Researcher: Which surface of the target does the binder cover?

Modeller: Mostly a set of strands, along with nearby loops and part of a helix. The target is a DUF4258 domain-containing protein from Actinomycetes, possibly just one domain of it, and the binder is a nanobody. All structures and outcomes here are computed rather than measured, so real binding may differ.

Researcher: These are the sequences, numbered sequentially along each chain rather than by an antibody scheme.

Target: MRIHLGLVTATPSVERKLRSKHRGLTLADVRAAIQWPAVCASAWDDHPEYGRRLMAIGNDGRGEIVCYLTPIPYWDEDADTWALRTAWRL

Starting nanobody: QVQLVESGGGLVQAGGSLRLSCTASGRTSHIEGMAWFRQAPGKEREFLATVMWHSGFTYYMDSVKGRFTISRDKGKNTVYLQMDSLKPEDTAVYYCTAYVDDPDAVEYWGQGTQVTVSS

Computed backbone of the complex, before any changes:
Amino acid sequence: MRIHLGLVTATPSVERKLRSKHRGLTLADVRAAIQWPAVCASAWDDHPEYGRRLMAIGNDGRGEIVCYLTPIPYWDEDADTWALRTAWRL
Amino acid sequence: QVQLVESGGGLVQAGGSLRLSCTASGRTSHIEGMAWFRQAPGKEREFLATVMWHSGFTYYMDSVKGRFTISRDKGKNTVYLQMDSLKPEDTAVYYCTAYVDDPDAVEYWGQGTQVTVSS
């Protein structure tokens, strides 16, 4: 039962948040850490307000990045494409 | 506007144990996870372990896996780091951090607690 992060996407709003509030983090950094063929650790998280999200932690060559994502479409846990919601460099 | 207070540091002999605590106060409702870092003199800050706040999922760096255990108590807004089999190379200032998904959030850090492991 393997989660496959084939394509990680982000809205311009999410990219702006990461750049301005998360120490200059970029979608490219996140992709390097968690998007296939990168190897990352992942687990489902049932947030009390936001619902079910996938947590993923990977390394982009500079250190660990922790991310929360939702599949596209949101009900498809076998999705190839995922929407980035937020991320932090650890 | 999250405040983090670490405690539990001190001097310990090699092979000994310490338990660090970090309590969050203020606007804690948007905490997504908490983590421990350390910084030894002249070295860069090193990530050690994190716990996801809602699921309780834990992740450890290899350097501490099997020796350190992170845990949290959501009711007390507290994260712990149980450190066993301590080595002189574990000597550092240990920092707690929280990652918060808030549009106005900045990075939140404690002031640190010194851990000194003597041989």

What does Tyr59Asn do in the binder's CDR2?

Modeller: It ranks far worse. Tyr59 lies against the target's Ala41 and Ile57, and with asparagine there is no reliable model of the complex. Contacts cannot be compared, but a short polar amide is probably a poor cover for that nonpolar patch.

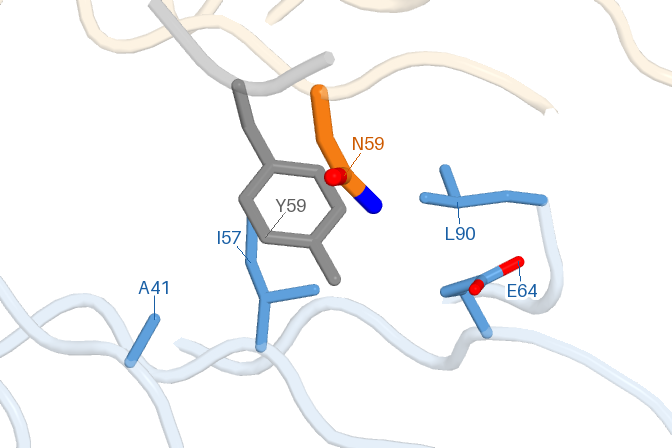
Tyr59Asn near the target's Ala41, Ile57, Glu64 and Leu90, with the old side chain gray, the new one orange and target residues blue. These views use one predicted model apiece and draw its polar contacts as dashes; a bond that most other predictions lack is treated as absent in the text.

Researcher: And Ser55Leu, in the same loop?

Modeller: This substitution is predicted to be damaging. Ser55 hydrogen bonds to the target's Asp45, which a leucine side chain cannot do. The variant's placement on the target is uncertain, so I can only infer that a larger, greasy group suits this acidic spot poorly.

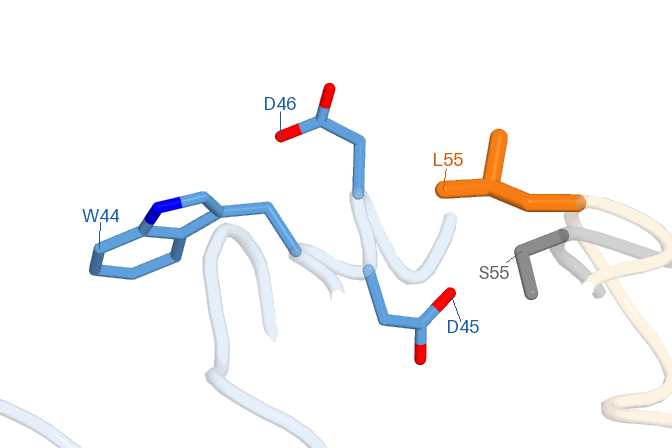
Ser55Leu beside the target's Trp44, Asp45 and Asp46.

Researcher: What about Thr50Leu, at the start of CDR2?

Modeller: The modelled interface improves greatly. Thr50 only grazes the target's Ile57, whereas leucine rests on its Val66. The binder's Glu32 and Met52 also gain contact with target Tyr68, although its Tyr59 leaves Ala41 and its Tyr99 leaves Val66. The longer, nonpolar side chain seems to fill space over the strands better. This becomes the best design so far.

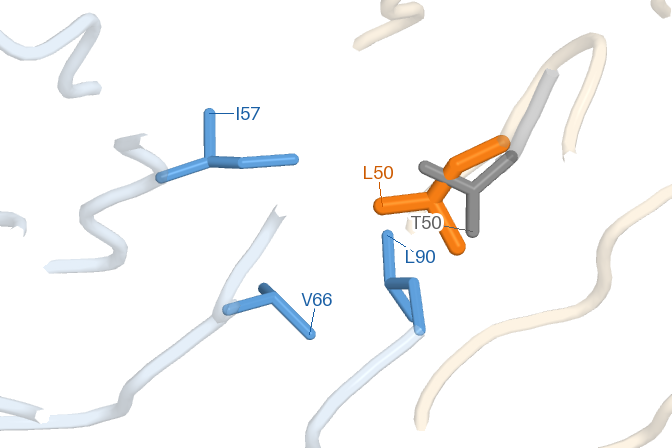
Thr50Leu with the target's Ile57, Val66 and Leu90.

Researcher: With Leu50 in place, how does Tyr59Leu fare?

Modeller: It is far inferior by the score. Tyr59 now touches the target's Ile57 and Glu64, and leucine retains only Ile57. The binder's Leu50 also comes off Val66, and its Met61 off Glu64. Being hydrophobic is apparently not enough here, and a flat ring may help seat the neighbouring side chains. Tyr59 stays.

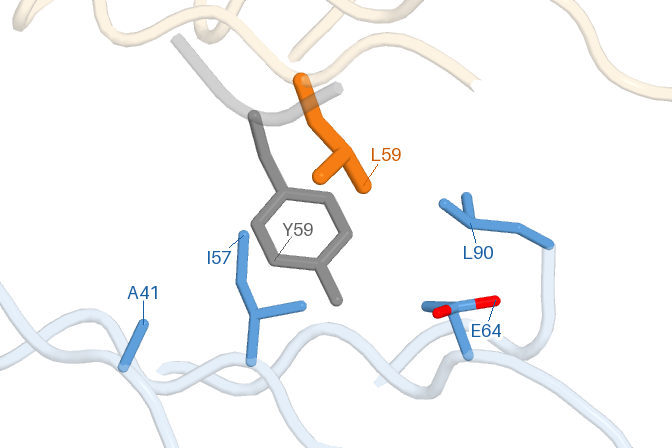
Tyr59Leu with the target's Ala41, Ile57, Glu64 and Leu90.

Researcher: What happens with Val106Gly in CDR3?

Modeller: The variant is predicted to bind more tightly. Val106 leans on the target's Lys21 and His22, while its backbone hydrogen bonds to Trp88. Glycine gives up the side-chain packing but keeps that bond, and the binder's Asp102 gains a salt bridge with target Lys17. Less bulk and a more flexible backbone may let the loop settle more comfortably. Gly106 joins Leu50 in the best design so far.

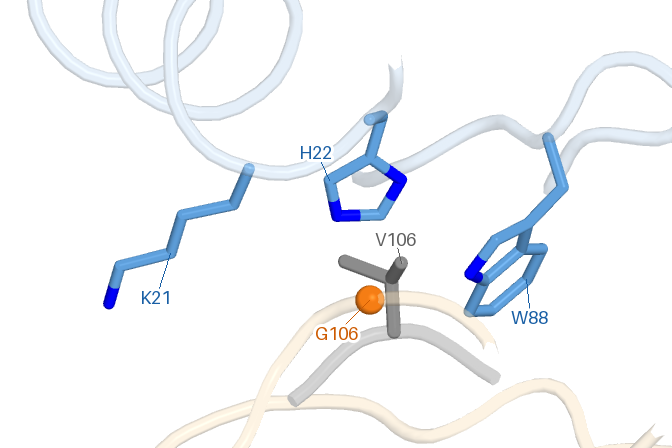
Val106Gly near the target's Lys21, His22 and Trp88.

Researcher: How does the binder's Tyr59Phe compare with that?

Modeller: It ranks about the same, and is not carried forward. Phenylalanine remains on the target's Ile57 but loses tyrosine's contact with Glu64. That suggests the hydroxyl and the Glu64 contact are dispensable, and that the aromatic ring is what asparagine and leucine lack.

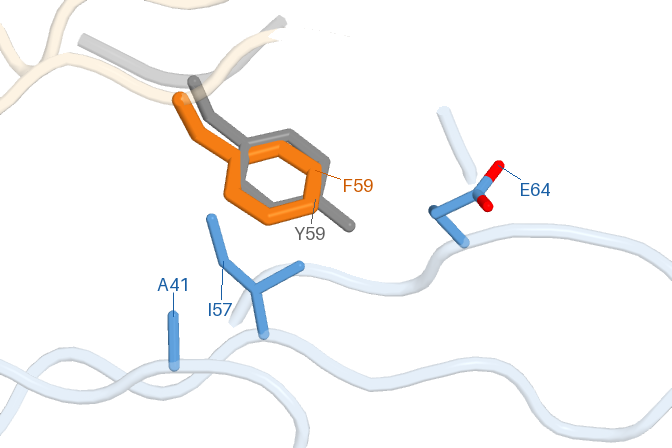
Tyr59Phe with the target's Ala41, Ile57 and Glu64.

Researcher: And Ser55Asp in CDR2?

Modeller: The modelled interface deteriorates sharply. In the best design so far, Ser55 sits against the target's Asp45 with a backbone hydrogen bond. Aspartate stays in contact but loses the bond and puts one negative charge beside another, so repulsion is the likely cause. Farther off, the binder's Asp101 gains contact with target Trp88, while Gly106 loses its backbone bond to that residue. Serine is kept.

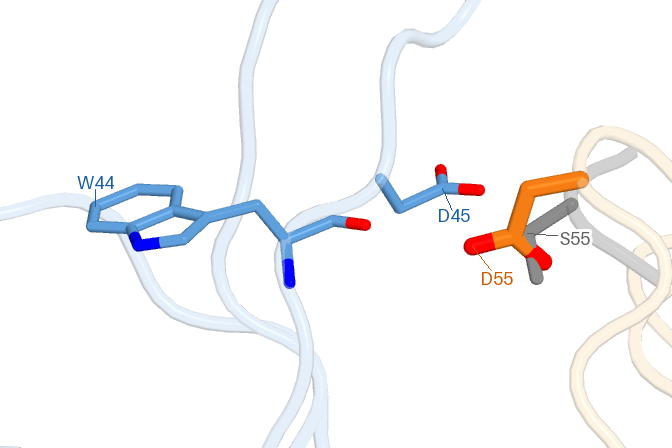
Ser55Asp beside the target's Trp44 and Asp45.

Researcher: What does Phe57Thr do, two positions along?

Modeller: It ranks worse. The binder's Phe57 covers the target's Ala43 and Met55, but threonine reaches only Ala43. The binder's Glu32 also loses target Tyr68 and its Met52 loses Val66, while Ser55 trades its backbone bond to Asp45 for a side-chain one. The smaller residue probably leaves this hydrophobic patch underfilled, so Phe57 remains.

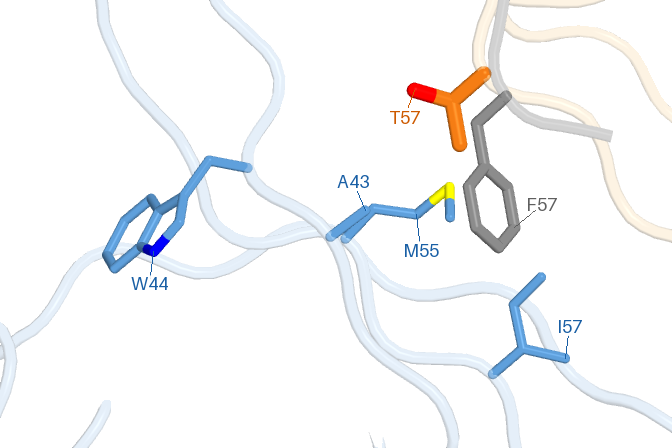
Phe57Thr with the target's Ala43, Trp44, Met55 and Ile57.

Researcher: What about His54Asn, also in CDR2?

Modeller: That substitution is predicted to be advantageous. His54 rests on the target's His47 and Pro48. Asparagine lets go of Pro48, touches His47 and Asp45, and hydrogen bonds to both Asp45 and the backbone of Asp46. The compact, neutral amide appears to match this polar edge well enough to offset the loss of the binder's Glu32 bond to His47 and its Ser55 backbone bond to Asp45. The best design so far now carries Leu50, Asn54 and Gly106.

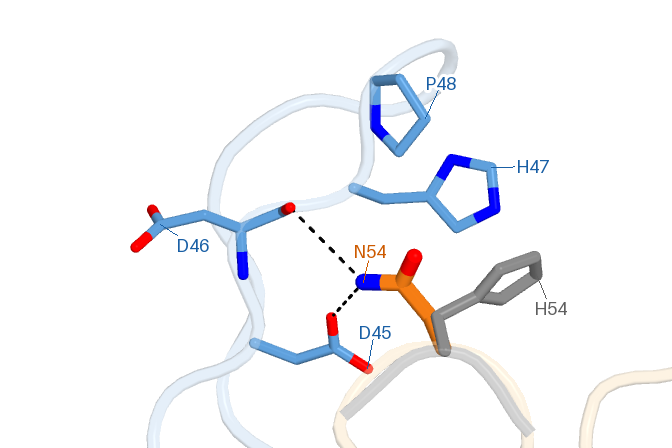
His54Asn with the target's Asp45, Asp46, His47 and Pro48.

Researcher: How does Tyr99Trp fare in CDR3?

Modeller: It is predicted to be severely damaging. Tyr99 nestles against the target's Trp88 and Leu90, and with tryptophan the complex cannot be modelled with confidence. The double ring may be too large for the space, though there are no dependable new contacts to check that against. Tyrosine stays.

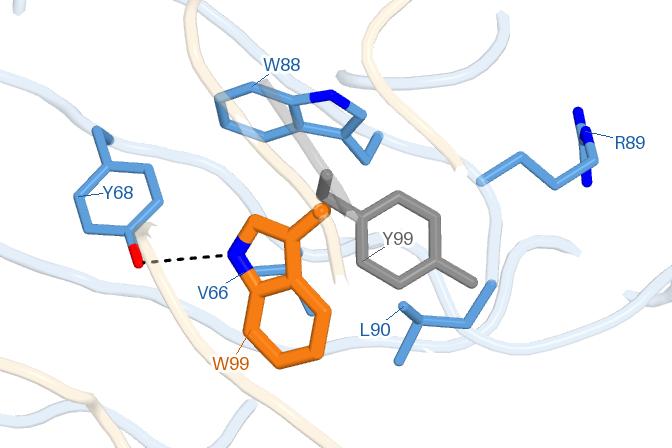
Tyr99Trp with the target's Val66, Tyr68, Trp88, Arg89 and Leu90.

Researcher: And the binder's Phe57Leu?

Modeller: This variant ranks far below the best design so far. Like threonine, leucine keeps the target's Ala43 but misses Met55. The binder's Met52 leaves Val66 and its Asn54 loses both packing and hydrogen bonding with Asp45, although Ser55 picks up a bond there. Leucine is nonpolar, so I infer that the problem is reach or shape.

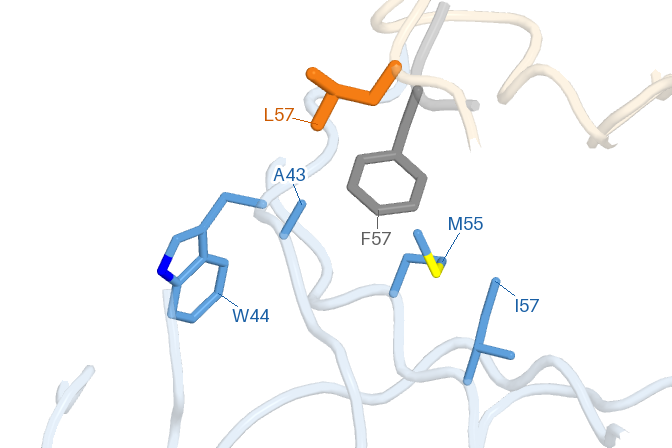
Phe57Leu with the target's Ala43, Trp44, Met55 and Ile57.

Researcher: What does Glu32Tyr do in CDR1?

Modeller: The variant is predicted to bind much more weakly. Glu32 forms a salt bridge with the target's Arg53 and touches Tyr68 and Trp88. Tyrosine keeps those neighbours, adds His47 and Tyr50, and offers Arg53 a hydrogen bond in place of the charge pair. The binder's His30 and Asp101 also reach target Tyr50. However, its Leu50 and Met52 both come off Val66, and Asn54 loses its bond to Asp45. The added contacts apparently cannot repay the lost salt bridge and the disturbance to CDR2, so Glu32 is retained.

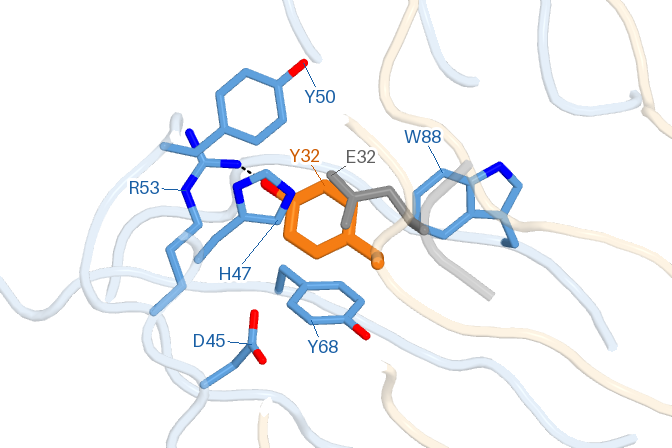
Glu32Tyr among the target's Asp45, His47, Tyr50, Arg53, Tyr68 and Trp88.

Researcher: What about Asp102Val in CDR3?

Modeller: It is predicted to be tolerated, with essentially no change. Asp102 makes salt bridges with the target's Lys17 and Lys21, whereas valine only brushes its Lys17 and Tyr50. The contacts alone don't explain why this costs so little, though salt bridges exposed to water often contribute only modestly. The best design so far is unchanged.

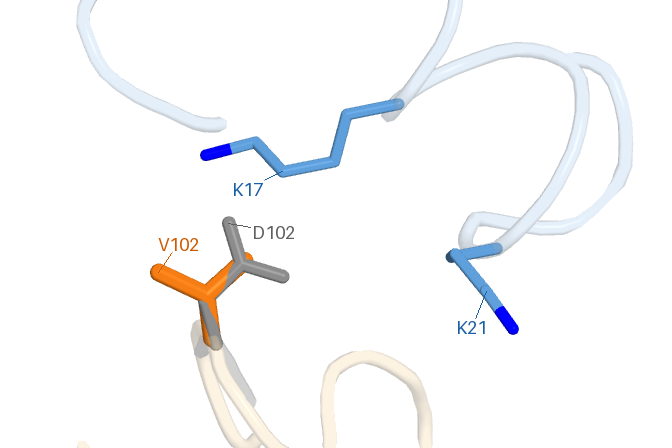
Asp102Val near the target's Lys17 and Lys21.

Researcher: How does the binder's Phe57Ile compare?

Modeller: It ranks much worse. Isoleucine, too, holds the target's Ala43 without reaching Met55. The binder's Asn54 no longer packs against Asp45, its Val100 loses a backbone bond to Trp88, and its Asp102 loses the bridge to Lys21. Missing Met55 is common to threonine, leucine and isoleucine, though the contacts don't show why threonine suffers least.

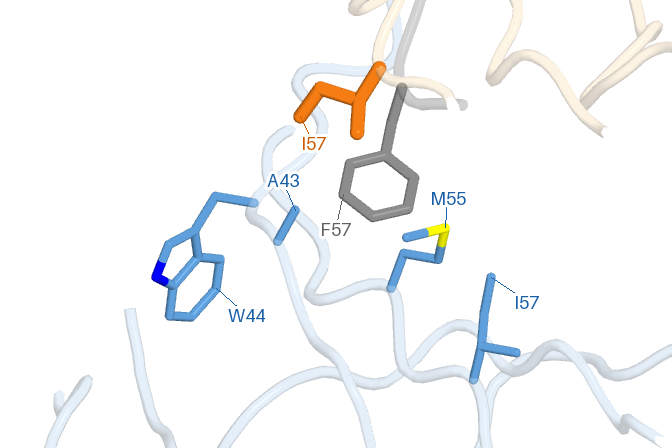
Phe57Ile with the target's Ala43, Trp44, Met55 and Ile57.

Researcher: And Asp102Ser in CDR3?

Modeller: The score hardly moves, and aspartate stays. Serine gives up the salt bridges and just skims the target's Lys17. Since a small polar residue and a nonpolar one both serve about as well as the acid, this position seems to carry little of the interface.

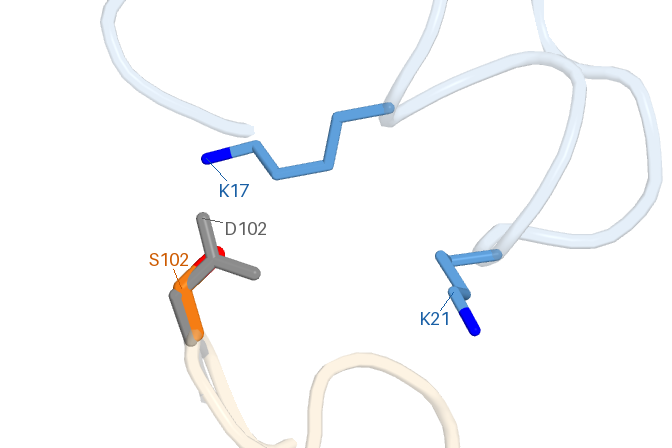
Asp102Ser near the target's Lys17 and Lys21.

Researcher: What happens with Phe57Trp in CDR2?

Modeller: It ranks level with the best design so far, so phenylalanine is kept. Tryptophan preserves contact with the target's Ala43 and Met55 and spreads onto its Ala41, Ser42 and Ile57. The binder's Ser55 also settles against target Asp45 and Met55. This supports the idea that an aromatic ring spanning Ala43 and Met55 is what counts, with wider coverage adding no clear benefit.

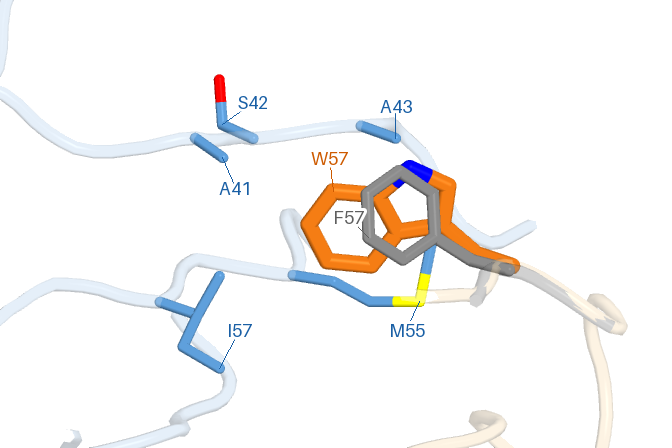
Phe57Trp with the target's Ala41, Ser42, Ala43, Met55 and Ile57.

Researcher: Which design is best overall?

Modeller: Thr50Leu + His54Asn + Val106Gly, which ranks far better than the starting nanobody and has a confidently predicted interface.

Final nanobody: QVQLVESGGGLVQAGGSLRLSCTASGRTSHIEGMAWFRQAPGKEREFLALVMWNSGFTYYMDSVKGRFTISRDKGKNTVYLQMDSLKPEDTAVYYCTAYVDDPDAGEYWGQGTQVTVSS

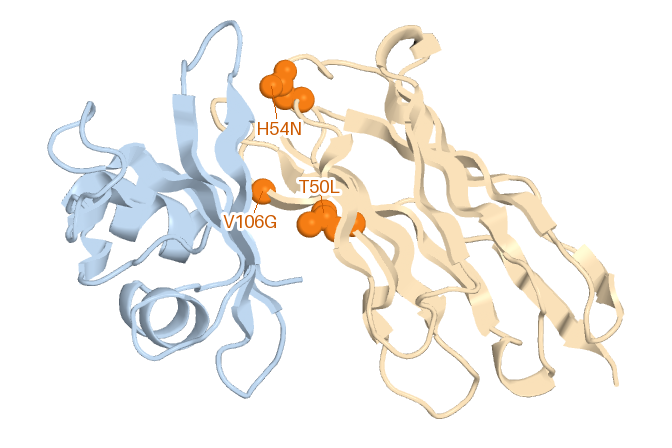
The whole final complex, with the target pale blue, the binder pale orange and side chains that differ from the start as orange spheres.

Researcher: So what does this target want from a binder?

Modeller: The predictions favor well-fitted hydrophobic cover for its strands. That means leucine at binder position 50 over target Val66, an aromatic at 57 spanning Ala43 and Met55, and tyrosine or phenylalanine at 59 over Ile57. Tyrosine at binder position 99 suits the target's Trp88 and Leu90.

Around that core, they favor small, neutral polar residues near target Asp45, namely Asn54 and Ser55, and the binder's Glu32 opposite Arg53. In CDR3, glycine is preferred to valine at 106, while 102 accepts aspartate, valine or serine.

They argue against non-aromatic replacements at binder positions 57 and 59, an acid or leucine at 55, tryptophan at 99 and tyrosine at 32. Extra contacts alone do not make a better modelled interface, especially when they come at the cost of the packing and hydrogen bonds of CDR2.